# Swapping side chains on a minibinder for a Bacillales general stress protein

The target was a general stress protein from Bacillales, possibly a single domain of it.

Target sequence: MKELTTIEELNQFLEENAEVVLLKHSTTCPISSQAYNEFMQYAKHEGMKPWGLVIVQTARPVSNEIAERFGVKHESPQVLYVKDGSVVWHTSHWNITEKNLKEAIA

Starting binder: SDNLTDAEALAMIRTTAVRISRRVDDGRPDEGARLARRLLRFMEANRDGKSRRVYRALYAAYVVSYRGVLREVAAARQ

A model of the two together, with the target as the first chain:
């Protein structure tokens, strides 16, 4: 896991890895605590892809850049599966569950 | 005396939580805070009339998170 706090860190993370999972976490969104717990259960599996954490309140430029670059409306919480420079799957809010993550990202 | 099932109450709570999130994300945190206060009042009013298992599982996390929404609103006003 890598916390992404600057756009430079985001760029390096994406350059180093052909597939990544991005998690946008919000400290003022009550859904985000449960989504974080669901994601952490999912992330324990063997063979977990590289993943980055974006805390919206402290890294808003990174959160905005992800939405702009990939053309996916910002939500919080939000998970984005990035493969070869494109978002191939994303979900948000109560749909961030261990089950849905396993089914979509494996 | 309660007209909502446990499932209906949970669905209302979960739906309202998404509305709060979107208000804050859309740059309207004061509207988000108002919805959060209304939801907390609803949960308190229905606390004894619903399965405590349903409300206990979600209630503490919602209180912590909604206090976070209120702090964000206070910070934005400064």

All structures and binding effects here were computed, not measured, and may be mistaken.

## Round 1

R14H + Y66Q sharply decreased predicted affinity. Binder R14, on helix 1, had lain against target W94 and hydrogen-bonded to it through its own backbone, while Y66, on helix 3, had touched target P30. The variant could not be placed reliably, leaving neither swap individually to blame.

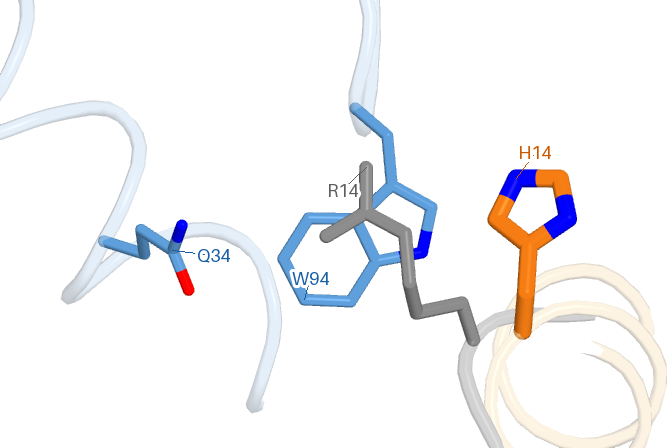
R14H laid onto the earlier pose near Q34 and W94, with the old side chain gray, the new one orange and target residues blue. Here and below, any dashes link polar atoms that lie close in one sampled model; the text follows the consensus of the predictions, so the two can differ.

## Round 2

R14L + Y62L was expected to hurt badly. Binder R14 and Y62 had both touched target W94, and Y62 also met P30. Shorter leucines may have covered these rings poorly, though no dependable pose emerged to show it.

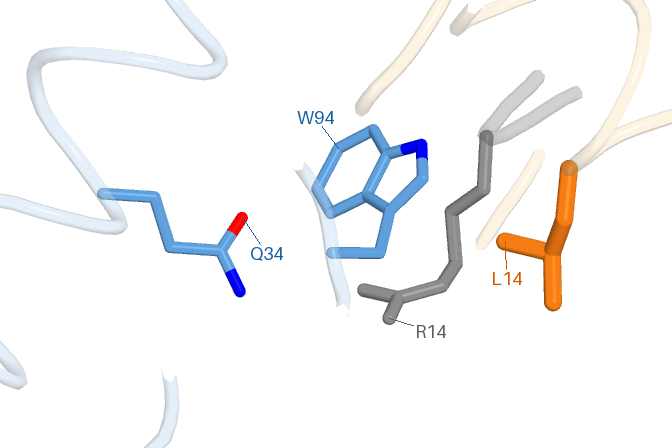
R14L near target Q34 and W94.

## Round 3

V18L + Y66F made binding much less likely, by the model. Binder V18 had nestled against target I31 and H93, where leucine might be crowded, and phenylalanine removed Y66's hydroxyl. Both swaps were chemically modest, yet the binder's placement became uncertain.

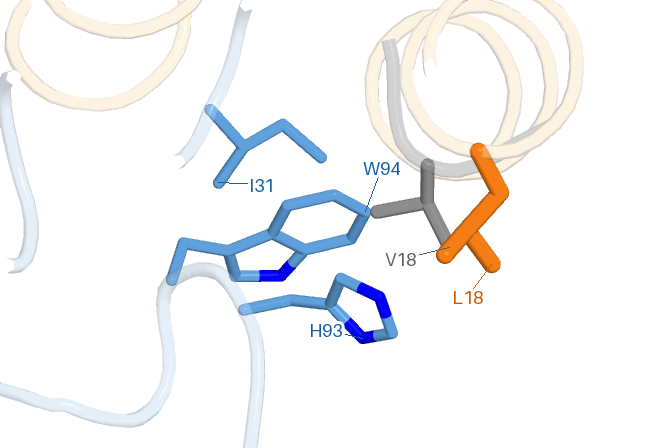
V18L beside target I31, H93 and W94.

## Round 4

R22K alone underperformed heavily in silico. Binder R22, on helix 1, had formed a salt bridge with target E75 and leaned on H93. Lysine kept the charge but gave no trustworthy pose, so positive charge alone was evidently insufficient.

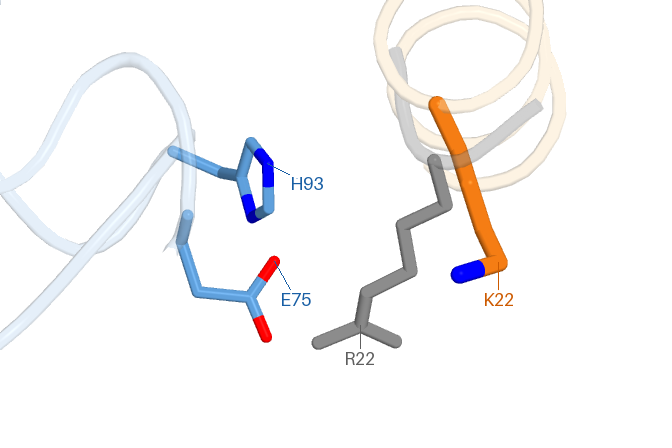
R22K near target E75 and H93.

## Round 5

With R22Y + E72D, predicted affinity fell steeply. Tyrosine put a bulky, neutral ring in place of the arginine that met target E75, while binder E72 had made no lasting target contact. Without a credible pose, position 22 was only the likelier suspect.

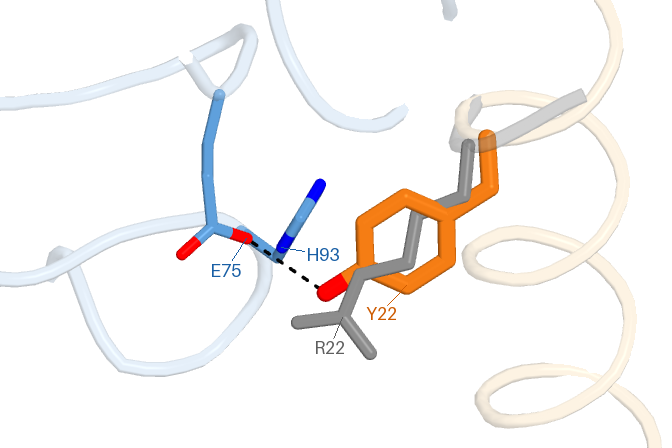
R22Y beside target E75 and H93.

## Round 6

D25Q + E72D was expected to hurt greatly. Despite the nearby negative charge of target E75, binder D25 had hydrogen-bonded to H74 and S76, including the latter's backbone. Longer, neutral glutamine may have fitted that loop poorly, but the pose was unresolved and E72D came along too.

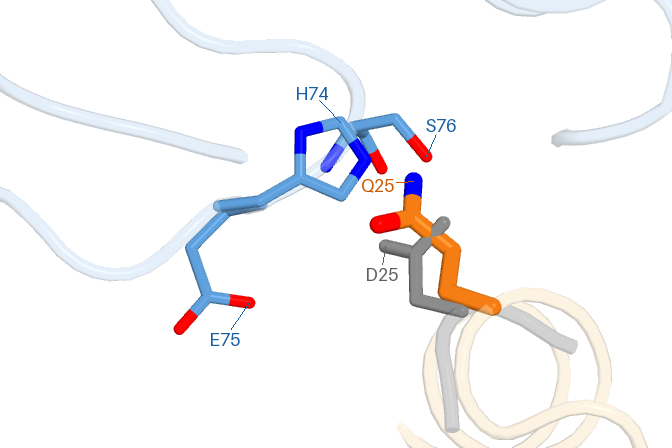
D25Q overlaid on the earlier pose by target H74, E75 and S76.

## Round 7

Y66P + E72M fared far worse in silico, with no reliable placement. Proline removed the ring that had touched target P30 and, lacking a backbone NH, may have distorted helix 3. Methionine's share was unknown.

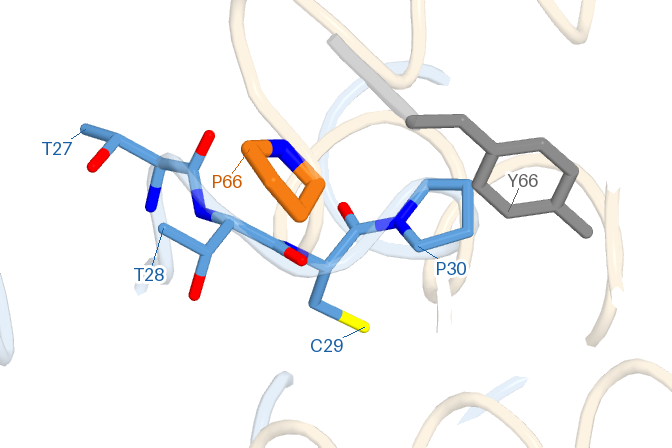
Y66P set on the earlier pose near target T28, C29 and P30.

## Round 8

L58N + R71A greatly increased predicted affinity and became the running best. Neither helix 3 position touched the target consistently before or after, and binder Y66 lost its contact with target P30. The contacts did not explain the gain.

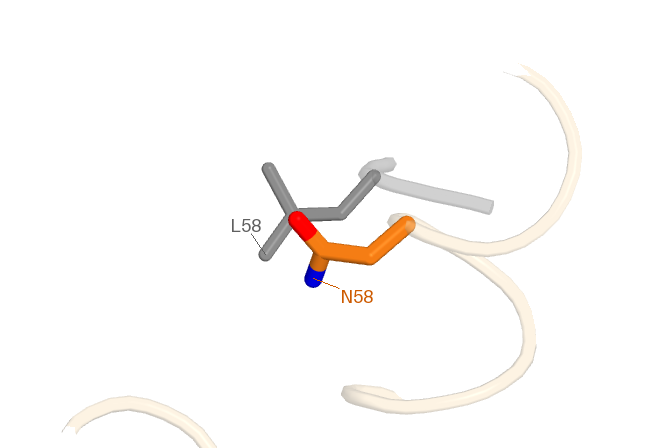
L58N, with the old binder laid onto the new pose and no target residue close enough to draw.

## Round 9

S65W was expected to help greatly and was carried forward. On helix 3, serine had reached only target P30, whereas tryptophan spread across T28, C29 and P30. Its broad ring probably buried more of this exposed stretch. Binder D25 also gained contact with target E75.

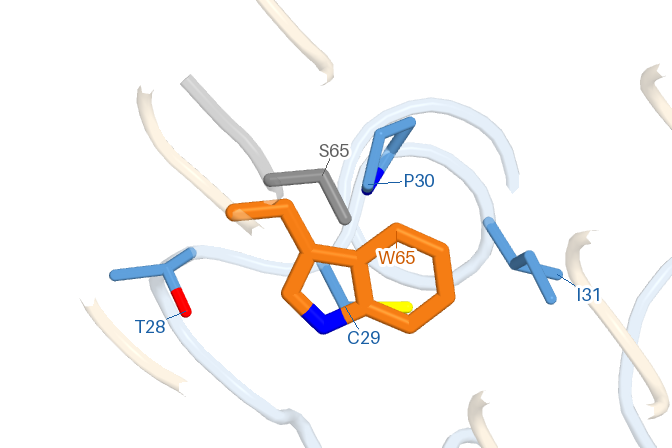
S65W by target T28, C29, P30 and I31.

## Round 10

D25V + A61H left the binder far less likely to bind, by the model, and without a convincing pose. Valine could not reproduce aspartate's side-chain hydrogen bonds to target H74 and S76. Histidine also added bulk where binder A61 had grazed target P30, so either could have contributed.

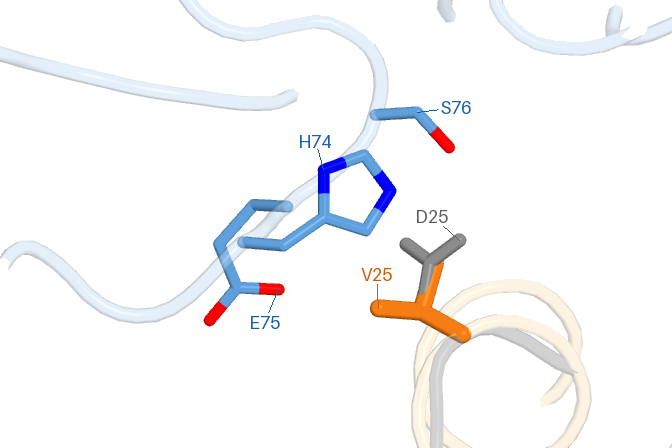
D25V superimposed on the earlier pose at target H74, E75 and S76.

## Round 11

S21Y + G68T lowered predicted affinity substantially. Binder S21, on helix 1, had hydrogen-bonded to the backbone of target S76. Tyrosine bonded to S26 and S76 and touched C29, while position 68 still only skimmed T28.

Binder D25 gained a salt bridge to target R60, and V18 gained contact with I31. However, D25 no longer rested against H74, nor R22 against H93, suggesting that the large ring shifted helix 1 unfavorably.

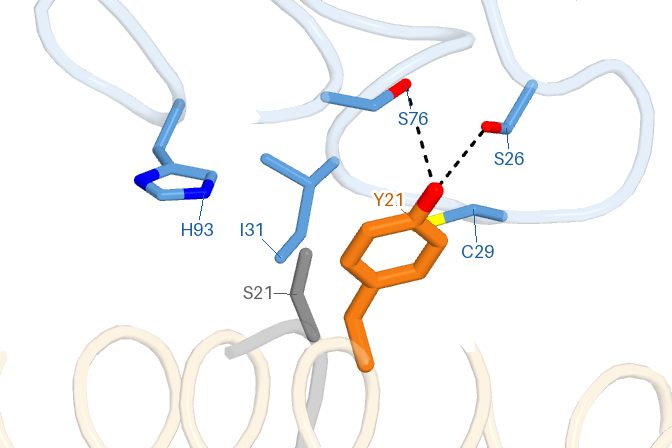
S21Y among target S26, C29, I31, S76 and H93.

## Round 12

S21Q + A61P left predicted affinity about level and was not kept. Glutamine hydrogen-bonded to target S76 and added contact with C29, while proline, like alanine, only brushed P30. A helix penalty from proline may have offset a gain.

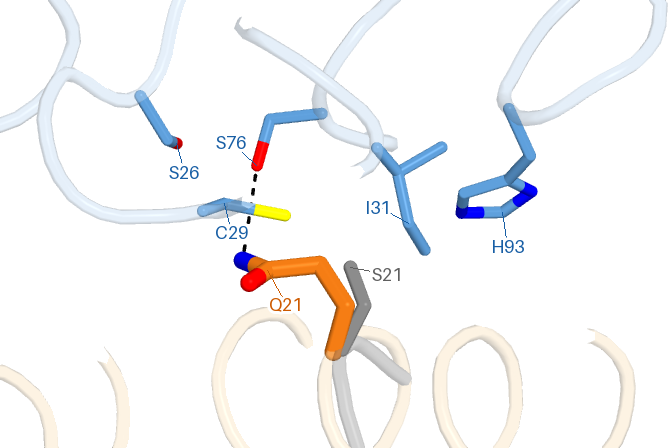
S21Q near target S26, C29, I31, S76 and H93.

## Round 13

S21Q + F42H outperformed the running best in silico and replaced it. Glutamine again reached target C29 and S76, plausibly supplying polar reach without a ring's bulk. Binder position 42, on helix 2, had no persistent target contact either way. Neither swap was tested alone, so the credit could not be divided.

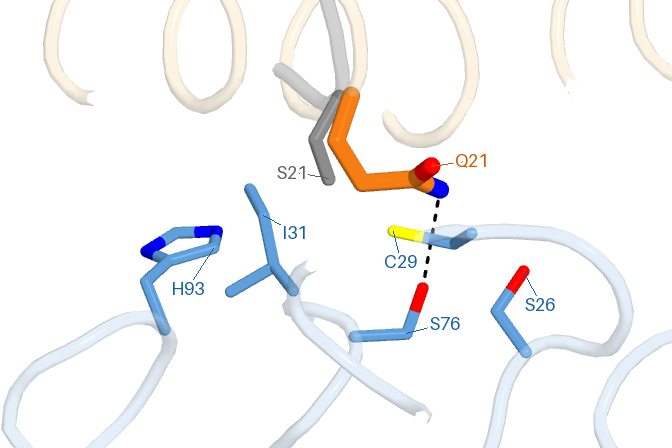
S21Q with target S26, C29, I31, S76 and H93.

## Round 14

R14V + D26E caused a large drop in predicted affinity. Valine kept both interactions with target W94, and glutamate kept position 26's salt bridge to target K73. Yet binder Q21 and D25 each lost a hydrogen bond to target S76, so the cost may have arisen there.

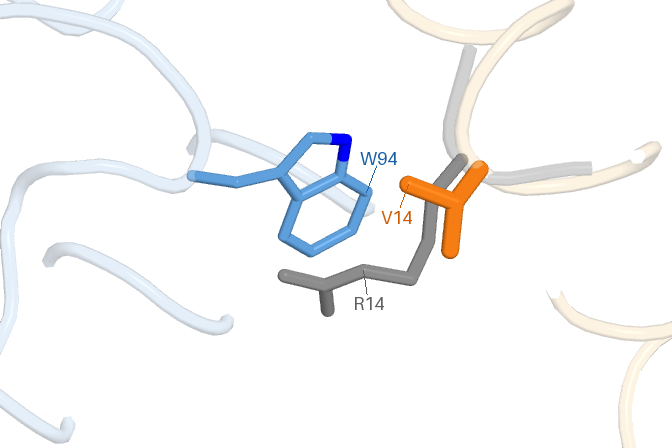
R14V against target W94.

## Round 15

W65S was expected to hurt. Restoring serine gave up target T28 and C29 and retained only P30. This isolated reversal supported the inference that the broad ring was useful.

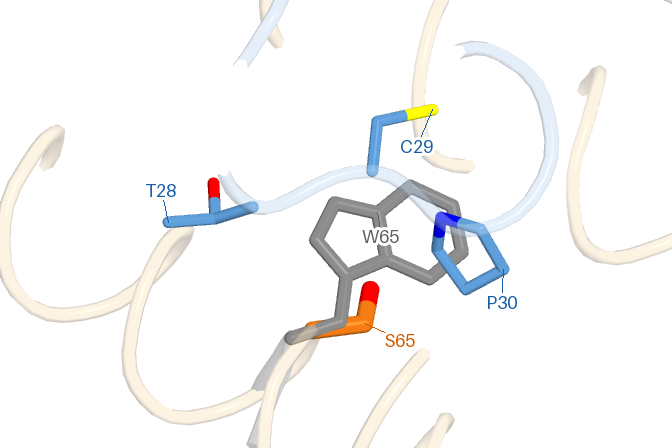
W65S beside target T28, C29 and P30.

## Round 16

R14F + Q21W underperformed by a wide margin in silico and could not be positioned with confidence. Aromatics replaced both the arginine at target W94 and the glutamine at C29 and S76. Crowding at 21 would fit the tyrosine result, although R14F confounded that reading.

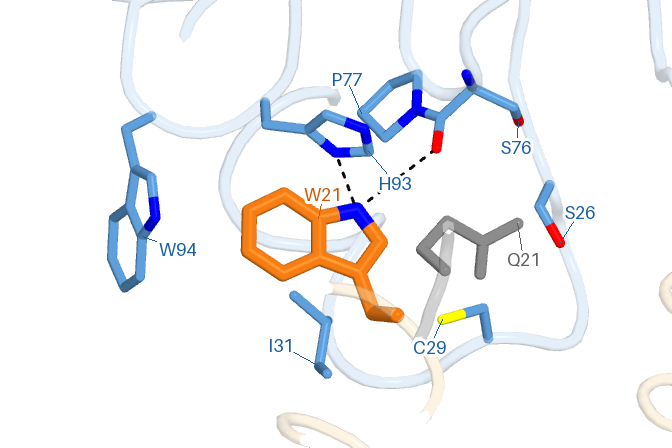
Q21W amid target C29, I31, S76, H93 and W94.

## Round 17

R22H made little difference to predicted affinity and was not adopted. Histidine lost the salt bridge and only glanced off target E75 and H93, while binder D25 no longer sat close to E75's like charge. That relief may have compensated. The bridge appeared dispensable, leaving lysine's poor showing unexplained.

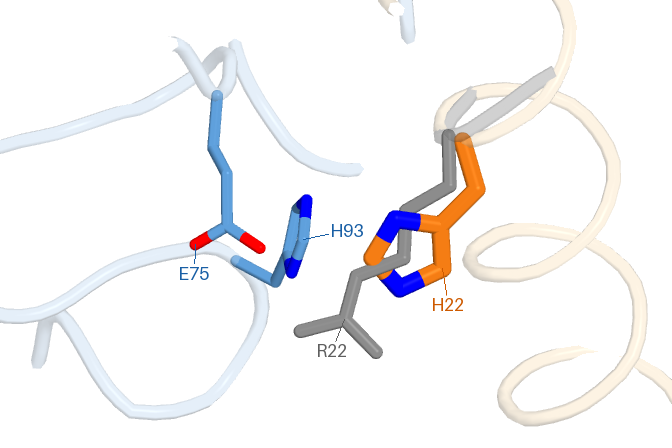
R22H near target E75 and H93.

## Round 18

R14Q + E72I made binding less likely, by the model. Glutamine preserved the contacts with target W94. Binder E72 had by now acquired a salt bridge to target R60, which isoleucine could not form, and D25 lost its hold on E75. The missing bridge was a plausible but unisolated cause.

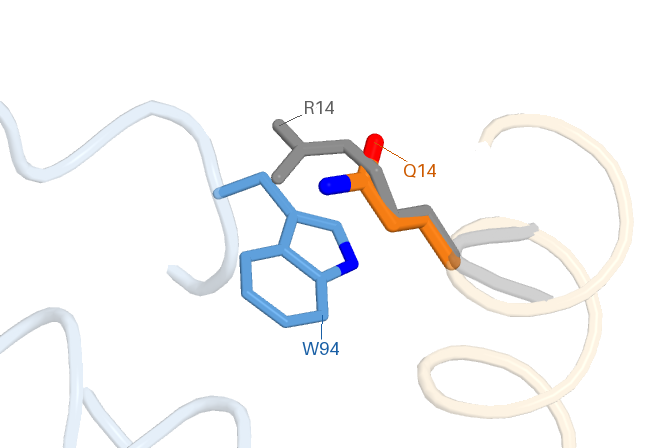
R14Q beside target W94.

## The final design

The overall best came from round 13 and carried S21Q + F42H + L58N + S65W + R71A. It far outperformed the start in silico, with a confidently modelled interface.

Final binder: SDNLTDAEALAMIRTTAVRIQRRVDDGRPDEGARLARRLLRHMEANRDGKSRRVYRANYAAYVVWYRGVLAEVAAARQ

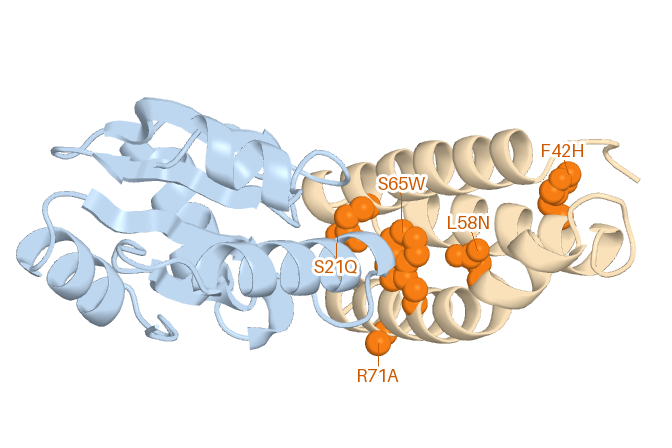
The final complex, with the target pale blue, the binder pale orange and side chains that differ from the start as orange spheres.

## What this target wants

The clearest preference in the predictions was tryptophan at binder position 65, covering target T28, C29 and P30, flanked by V64 at T28 and Y62 at P30. Small nonpolar A17 and V18 met target I31 and H93.

Along the target's K73–S76 loop, the predictions favored polar partners: glutamine or serine at binder 21, aspartate at 25, and D26 opposite K73. Arginine or histidine served at 22. They also favored keeping R14 against target W94 and E72 opposite R60, though these positions were only changed in pairs. N58 + A71 helped for reasons the contacts did not reveal.

The predictions argued most directly against lysine at 22 and serine at 65. More tentatively, they disfavored large aromatics at 21, tyrosine at 22, proline at 66, and swaps that weakened the hydrogen bonds to target H74 and S76.